# An antibody Fv against transcription elongation factor GreAB

The binder covered a mostly loop-built surface of GreAB, a transcription elongation factor from Pseudomonadota, edged by a short stretch of helix and a strand. All structures and binding effects described here were model predictions, and experiments might show otherwise.

Target: MSRAFTKESTDDLVAGELPERPVPVHPNYVTPRGLEQLQARAKALQGEHEKLLAQAEEDSAAKQKLREIERDQRYLKAQLERAESVDPAGQPRDEVHFGAAVTMRGEDGKAHRFAIVGDDEADVAAGRISWASPLAKAMMGARVGDSVKWHRPAGDAEVEIVEIAYPRKS

Starting Fv: VH: EVQLQQSGADLVKPGASVKLSCTASGFELTKHYVHWVKQRPEQGLEWIGRILEQFFVAKYDPKFQGKATITTDTSSNTAYLQLSSLTSEDTAVYYCASTDRGRPYTMEYWGQGTSVTVSS VL: DIQMTQSPASLSASVGETVTITCRASGNIKTDVAWYQQKQGKSPQLLVYSADKLEDGVPSRFSGSGSGTQYSLKINSLQPEDFGSYYCQHQRNSLFTFGGGTKLEIK

The predicted pose of the binder on its target:
Amino acid sequence: MSRAFTKESTDDLVAGELPERPVPVHPNYVTPRGLEQLQARAKALQGEHEKLLAQAEEDSAAKQKLREIERDQRYLKAQLERAESVDPAGQPRDEVHFGAAVTMRGEDGKAHRFAIVGDDEADVAAGRISWASPLAKAMMGARVGDSVKWHRPAGDAEVEIVEIAYPRKS
Amino acid sequence: EVQLQQSGADLVKPGASVKLSCTASGFELTKHYVHWVKQRPEQGLEWIGRILEQFFVAKYDPKFQGKATITTDTSSNTAYLQLSSLTSEDTAVYYCASTDRGRPYTMEYWGQGTSVTVSS
Amino acid sequence: DIQMTQSPASLSASVGETVTITCRASGNIKTDVAWYQQKQGKSPQLLVYSADKLEDGVPSRFSGSGSGTQYSLKINSLQPEDFGSYYCQHQRNSLFTFGGGTKLEIK
Repeated sequence: MSRAFTKESTDDLVAGELPERPVPVHPNYVTPRGLEQLQARAKALQGEHEKLLAQAEEDSAAKQKLREIERDQRYLKAQLERAESVDPAGQPRDEVHFGAAVTMRGEDGKAHRFAIVGDDEADVAAGRISWASPLAKAMMGARVGDSVKWHRPAGDAEVEIVEIAYPRKS
Repeated sequence: EVQLQQSGADLVKPGASVKLSCTASGFELTKHYVHWVKQRPEQGLEWIGRILEQFFVAKYDPKFQGKATITTDTSSNTAYLQLSSLTSEDTAVYYCASTDRGRPYTMEYWGQGTSVTVSS
Repeated sequence: DIQMTQSPASLSASVGETVTITCRASGNIKTDVAWYQQKQGKSPQLLVYSADKLEDGVPSRFSGSGSGTQYSLKINSLQPEDFGSYYCQHQRNSLFTFGGGTKLEIK
């Protein structure tokens, strides 16, 4: 109910009520699985778009959803066009690079594990960070036994790399 | 064959900036680490930092943080060292050096060096 | 912060002699120690990597050794072309450190 009034706060955009999703200027490195997920997402949006087109002529809620889908389709098209698949099997296995799963341990003995992935694959709650994130960049090129400064809201922490793993490619 | 060709000598004023270049032939920068090394007259070697171009990651010795900026340009296969706020302590020969990612702990190939003189 | 203390700072020796240059780290380091030769007015050249492995084209009279905090470069039967400066180098935490250097002069 209240959402009708918040749509107009973004109305400084040409023709649309929604701002475009920003596309990063850095390369779009993706894992092979991440590329498959982007492709599947684009296909799913295309199917949803086709269904809503049939309904949108007479329904303002369907028109709004259609605009959201079309914005997301533009984003995904840009990301798929820019995508550069990086196969983890080809990485130097003794260093942290794109596609690594990295285990690190702080002075308190707590372990933290992050996989380094593409922007659209990132989900910190699931232990995946973008290769372009500050933590991933701090770890890049490190090997087991190296210390890394982890900048956090609570302050800087020094952590030791204790394991580097790369997924196998089937 | 692998070769690193560095830009020519520079004479610069205190407070200015300089940007040195290091052009690779025989390999692509994206598969190599590129290092920069300083040598003041009659002094030893000092490591400044290195870059891995593929991921835009440069790391520096703490004493060069804020002084040095290492960048690359893949289209020209060239690495750069920018030095800011120059003082007489920056008068030195600057070397670029590279190695394959498979041997990341050495400096296998060296450029010829670039002399920078900071003079008022 | 690992410092590399290289000794001696200078050394005079005759052709045919055997010399040893040492490099000591201020803390524990891995065996990824490299040795470089720099002739007067020239760029450094890699001699030894991984503490004891010779770079391709380096004469077998050069040898590296060491572990822990202490590493050595040995030059057997010095030749006239061996005179110059020598540097050890170590990497830890993606930071690279050179030793202070050893100037090897003919006598």

Binder residues carry HC or LC for the heavy or light chain, numbered sequentially along each, and unprefixed residues belong to the target. Each mutant was built on the current lead and compared with it.

## The light-chain edge and the charged loops

The first mutant, LC K30L in CDR-L1 with LC E55A in CDR-L2, was predicted to destabilize the complex severely. LC Lys30 had hydrogen-bonded to the Val144 backbone despite lying near the like-charged Arg143, while LC Glu55 had no steady contact. The mutant could not be placed reliably on the target, so the cause stayed unclear, and the starting design was kept.

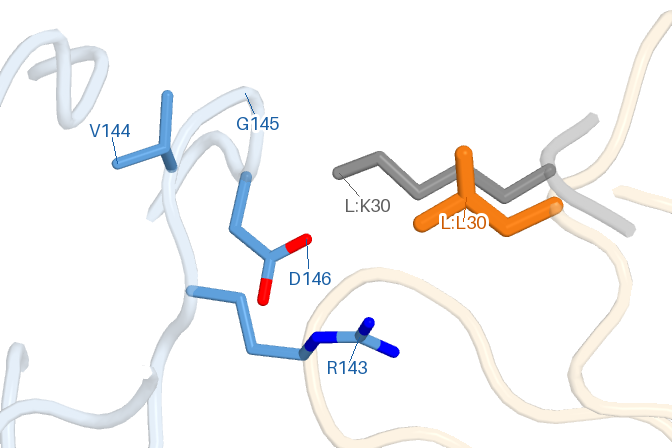
LC K30L near Arg143 and Val144, with the old side chain gray, the new one orange and the target's residues blue. In every panel, a dashed line is a polar contact in that particular model; the description keeps to bonds found in a majority of the models.

HC Y33R in CDR-H1 with HC Y105R in CDR-H3 outperformed the start in silico and became the current lead. HC Tyr33 had packed against Glu95 and hydrogen-bonded to it; the arginine formed a salt bridge there and a hydrogen bond to His97. HC Arg105 traded hydrogen bonds with Asp94 and Arg143 for salt bridges to Asp94 and Glu95, still lying against Arg143. Positive charge plausibly suited this acidic loop, though the two contributions could not be separated.

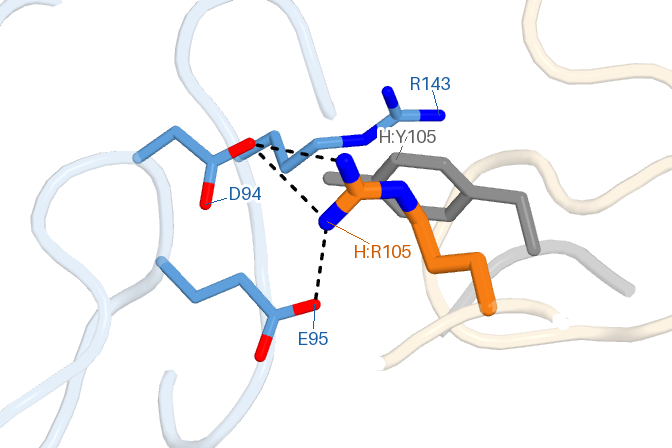
HC Y105R with Asp94, Glu95 and Arg143.

## The aromatic patch and the Gly141 loop

HC F55Y in CDR-H2 with LC S94L in CDR-L3 was predicted to stabilize the complex greatly, and both were carried forward. HC Tyr55 kept the phenylalanine's packing on Tyr29, Phe98 and Trp131, added His97 and Met140, and hydrogen-bonded to His97 and the Phe98 backbone. LC Leu94 rested on Gly141, Ala142 and Val148, where serine had only grazed the surface. Either the new polar anchoring or the extra nonpolar cover could have helped.

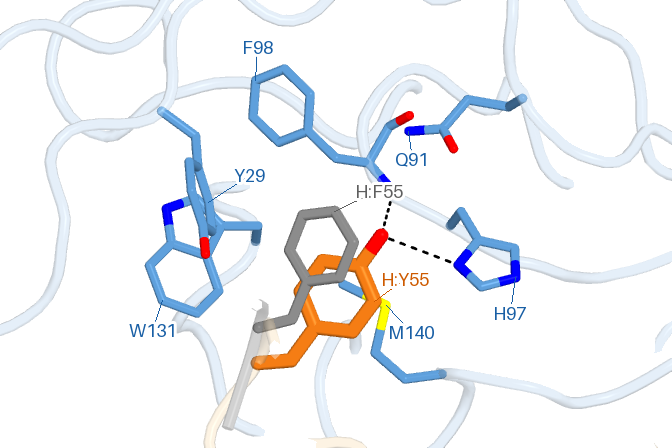
HC F55Y among Tyr29, His97, Phe98, Trp131 and Met140.

Combining HC Y55F with LC L94F gave a mutant that badly underperformed in silico and was dropped. Both phenylalanines packed on the same residues as their predecessors, but the hydrogen bonds from HC position 55 vanished with the hydroxyl. That was the likeliest cause, although a salt bridge from LC Arg92 to Asp146 also went.

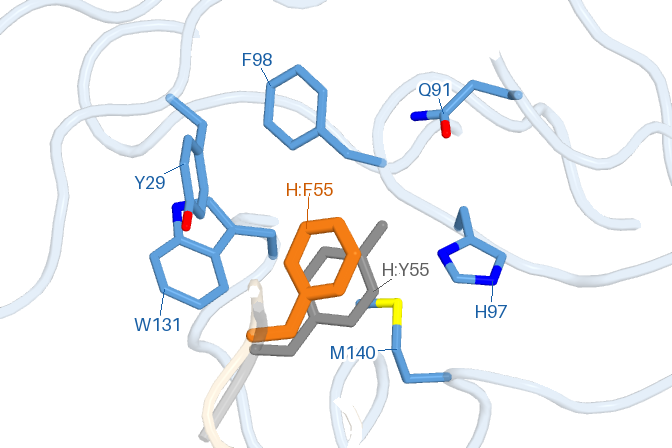
HC Y55F beside His97, Phe98 and Trp131.

HC E53P and HC Q54F in CDR-H2, together with HC R105Y, were predicted to stabilize the complex, giving a new lead. HC Phe54 retained the glutamine's backbone hydrogen bond to Tyr29 and added packing on Tyr29 and Val86. The restored HC Tyr105 gave up the Glu95 salt bridge, but hydrogen-bonded to the Gly141 backbone and lay on Arg143 without charge repulsion. HC position 53 had no steady contact either way, so any effect of proline was probably on loop shape. The gain belonged to the set.

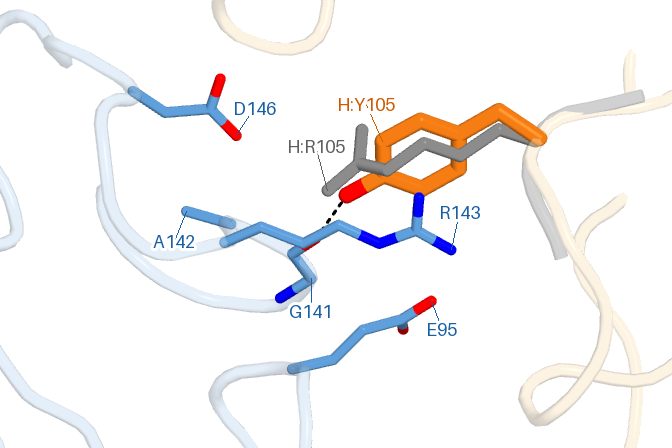
HC R105Y with Glu95, Gly141 and Arg143.

## Around Arg143 and Asp146

LC D32S in CDR-L1 with LC Q91E in CDR-L3 left predicted stability about unchanged and was not adopted. Serine lost the aspartate's salt bridge to Arg143, while LC Glu91 formed one, close to the like-charged Asp146 that glutamine had only brushed. One acid apparently stood in for the other.

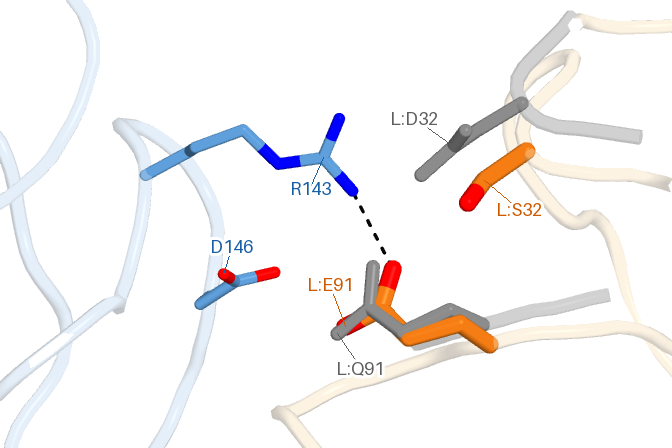
LC Q91E and LC D32S with Arg143 and Asp146.

HC Y105R with LC N93D in CDR-L3 performed much like the current lead in silico, which stayed in place. This time HC Arg105 found no steady partner, forfeiting the tyrosine's contacts with Gly141 and Arg143. LC Asp93 preserved the asparagine's backbone-mediated hydrogen bonds to Asp146 and Ser147, despite bringing negative charge near Asp146. The tyrosine's contacts seemed dispensable.

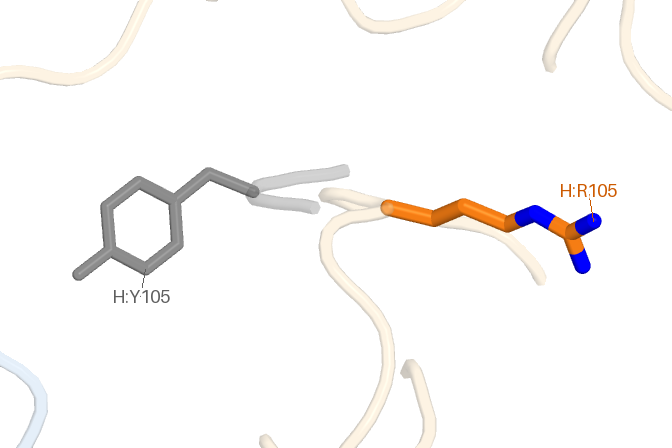
HC Y105R, with the old binder laid onto the new pose and no target residue close enough to draw.

The pair LC D32E and LC L94I was also predicted to be neutral and was set aside. Glutamate maintained the Arg143 salt bridge, and isoleucine covered Gly141 and Ala142 as leucine had. Similar chemistry evidently made up for the differences in shape.

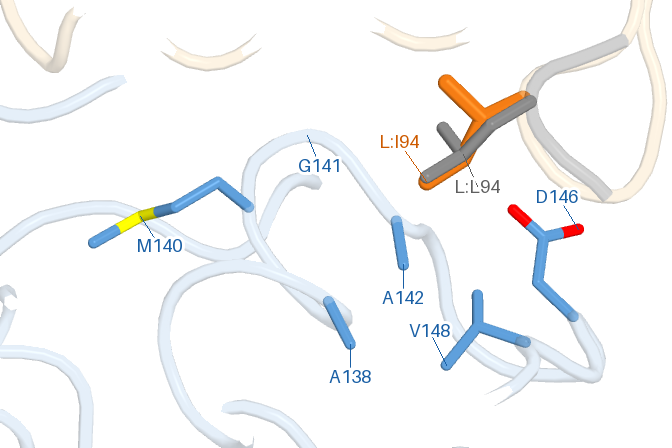
LC L94I beside Gly141 and Ala142.

## CDR-H2 and its neighbors at the interface

With HC F54Y and the CDR-H3 substitution HC R101T, predicted stability hardly moved, and the lead was retained. HC Tyr54 kept the packing and backbone hydrogen bond with Tyr29 but no longer packed on Val86. Threonine leaned on His97 as arginine had. LC Arg92 regained its Asp146 salt bridge, with no net benefit.

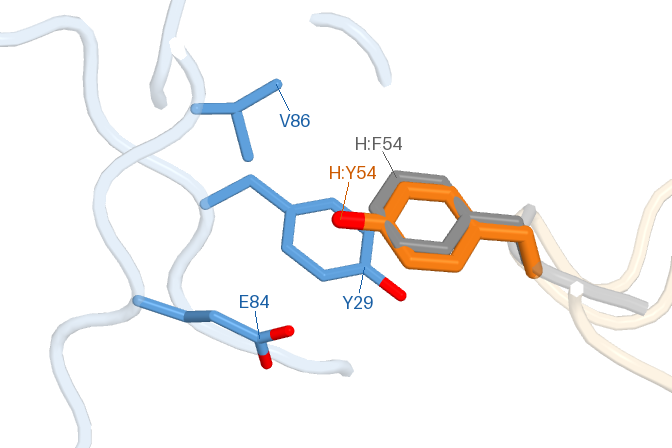
HC F54Y with Tyr29, Glu84 and Val86.

HC F56V in CDR-H2 with LC N93P underperformed in silico and was discarded. The smaller valine lost the phenylalanine's packing on Pro27. LC Pro93 lay against Gly141 and Arg143, abandoning the hydrogen bonds to Asp146 and Ser147. Proline lacks a backbone NH and restricts the main chain, which may have spoiled the fit to that strand.

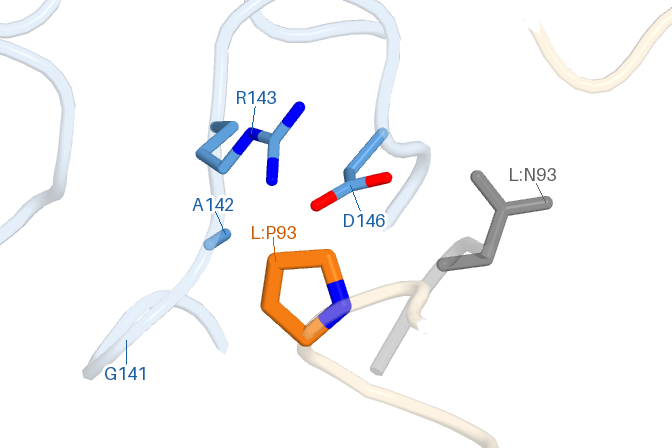
LC N93P near Gly141, Arg143 and Asp146, with the old binder laid onto the new pose.

The mutant carrying HC Y55M, HC P104I in CDR-H3 and LC D32G was predicted to destabilize the complex strongly and was not kept. Methionine packed on Tyr29, Phe98 and Trp131 but lacked the tyrosine's hydrogen bonds, and glycine removed the Arg143 salt bridge. HC Ile104 pressed on Arg143, which proline had only skimmed. The pose shifted and HC Phe54 lost its packing on Tyr29 and Val86, so blame could not be assigned to one substitution.

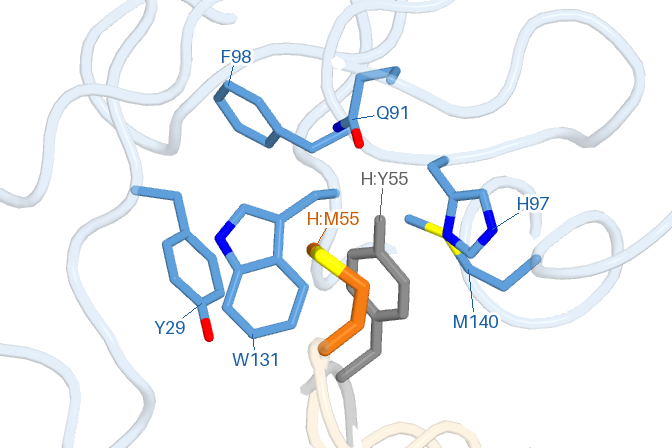
HC Y55M among Tyr29, His97, Phe98 and Trp131.

For HC F56L with HC Y105S, the prediction was essentially no change, and the lead stood. Leucine kept only marginal contact with Pro27, while serine gave up Gly141 and Arg143 and just reached Glu95. Neither aromatic ring appeared essential, which hinted that LC Pro93 had been the costlier partner of HC Val56.

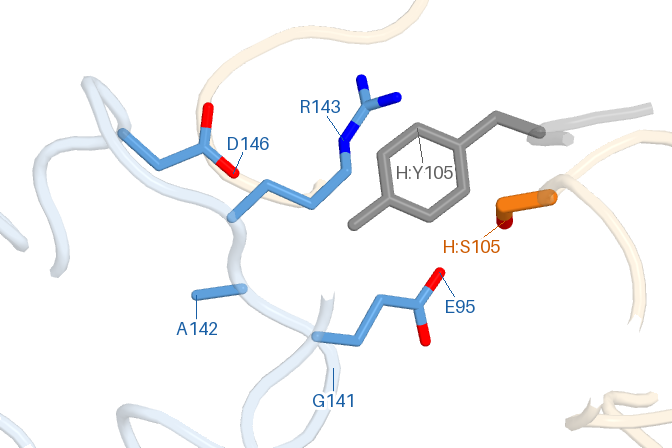
HC Y105S with Glu95, Gly141 and Arg143.

HC Y55F with HC P104M underperformed by a wide margin in silico and was rejected. Phenylalanine preserved the packing on His97, Phe98, Trp131 and Met140 but again lost the hydrogen bonds. HC Met104 added packing on Glu95 and Arg143, and HC Tyr105 lost its bond to Gly141. Every mutant that removed HC Tyr55 had fared badly, implicating its hydroxyl, though it was never changed alone.

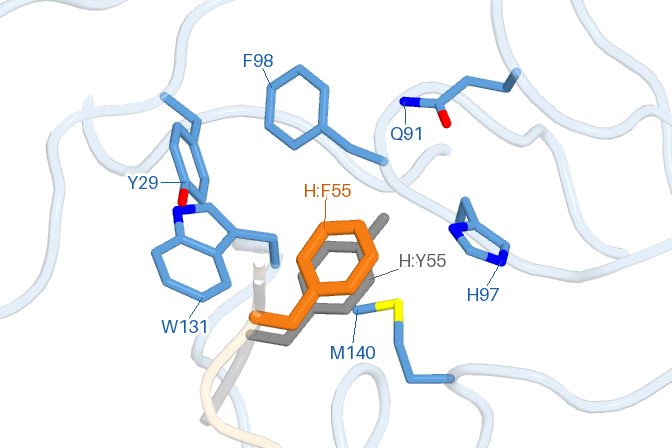
HC Y55F beside His97, Phe98, Trp131 and Met140.

## CDR-H3 and CDR-L3

HC R101F with LC L94F matched the current lead in silico without replacing it. HC Phe101 took over the packing on His97, and LC Phe94 moved off Gly141 to cover Ala142, Asp146 and Val148. This tolerance of LC Phe94 strengthened the case against HC Y55F in their earlier pairing.

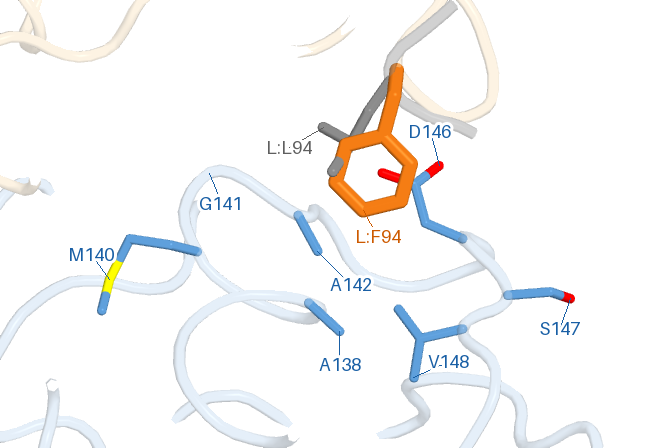
LC L94F with Ala142, Asp146 and Val148.

Predicted stability was much the same with HC R103Q in CDR-H3 and LC N93D, so neither was carried forward. HC position 103 made only glancing contact with either side chain. LC Asp93 again kept the hydrogen bonds to Asp146 and Ser147, suggesting that backbone geometry mattered more there than charge.

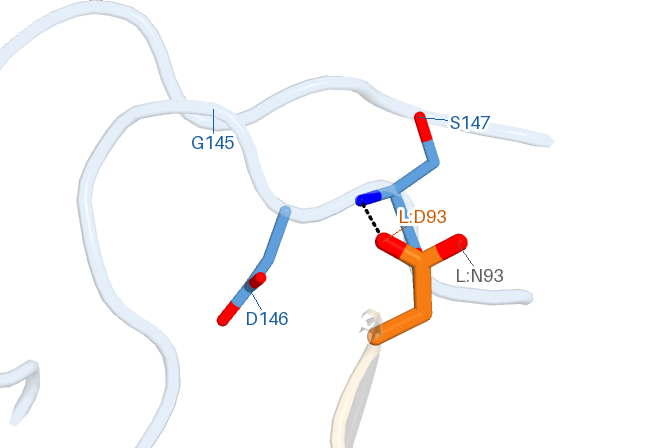
LC N93D alongside Asp146 and Ser147.

HC R101Q, HC Y105R and LC L94S together were predicted neither to stabilize nor to destabilize the complex appreciably, and the lead was unchanged. Glutamine still packed on His97, HC Arg105 had no steady contact, and LC Ser94 lost most of the leucine's contact with Gly141 and Ala142. That tolerance suggested HC Tyr55 had supplied most of the gain when it arrived with LC Leu94.

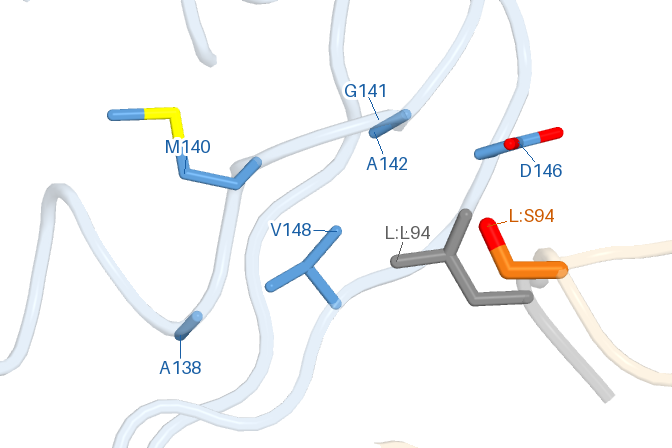
LC L94S near Gly141, Ala142 and Asp146.

## What the GreAB surface wanted

The best design carried HC Y33R, HC E53P, HC Q54F, HC F55Y and LC S94L. It far outperformed the start in silico, with a confidently modelled interface.

Final Fv: VH: EVQLQQSGADLVKPGASVKLSCTASGFELTKHRVHWVKQRPEQGLEWIGRILPFYFVAKYDPKFQGKATITTDTSSNTAYLQLSSLTSEDTAVYYCASTDRGRPYTMEYWGQGTSVTVSS VL: DIQMTQSPASLSASVGETVTITCRASGNIKTDVAWYQQKQGKSPQLLVYSADKLEDGVPSRFSGSGSGTQYSLKINSLQPEDFGSYYCQHQRNLLFTFGGGTKLEIK

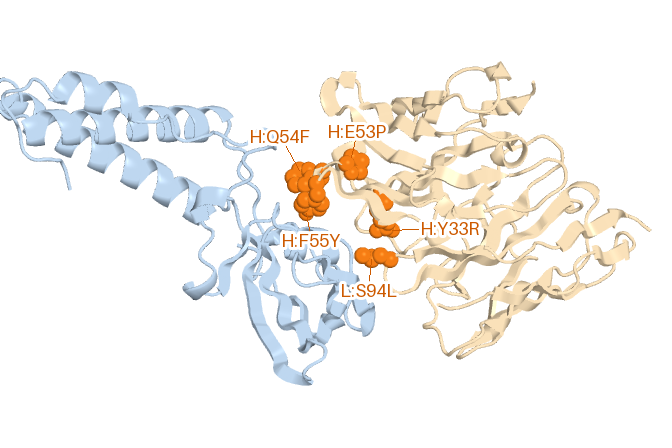
The final complex, with the target pale blue, the binder pale orange and side chains that differ from the start as orange spheres.

Above all, the predictions favored tyrosine at HC position 55, its ring against Phe98, Trp131 and Met140 and its hydroxyl available to His97 and the Phe98 backbone. The preferred designs also had arginine at HC 33 facing Glu95, an aromatic at HC 54 over Tyr29, and an acid at LC 32 or LC 91 for Arg143, though none was tested alone. Asparagine or aspartate at LC 93 maintained the hydrogen bonds along the Asp146–Ser147 strand. HC 101, HC 105 and LC 94 accepted quite varied side chains.

The predictions argued most clearly against phenylalanine or methionine at HC 55. Proline at LC 93, valine at HC 56, bulkier residues at HC 104, glycine at LC 32 and the LC K30L and LC E55A pair also warranted caution, since they appeared only in underperforming combinations.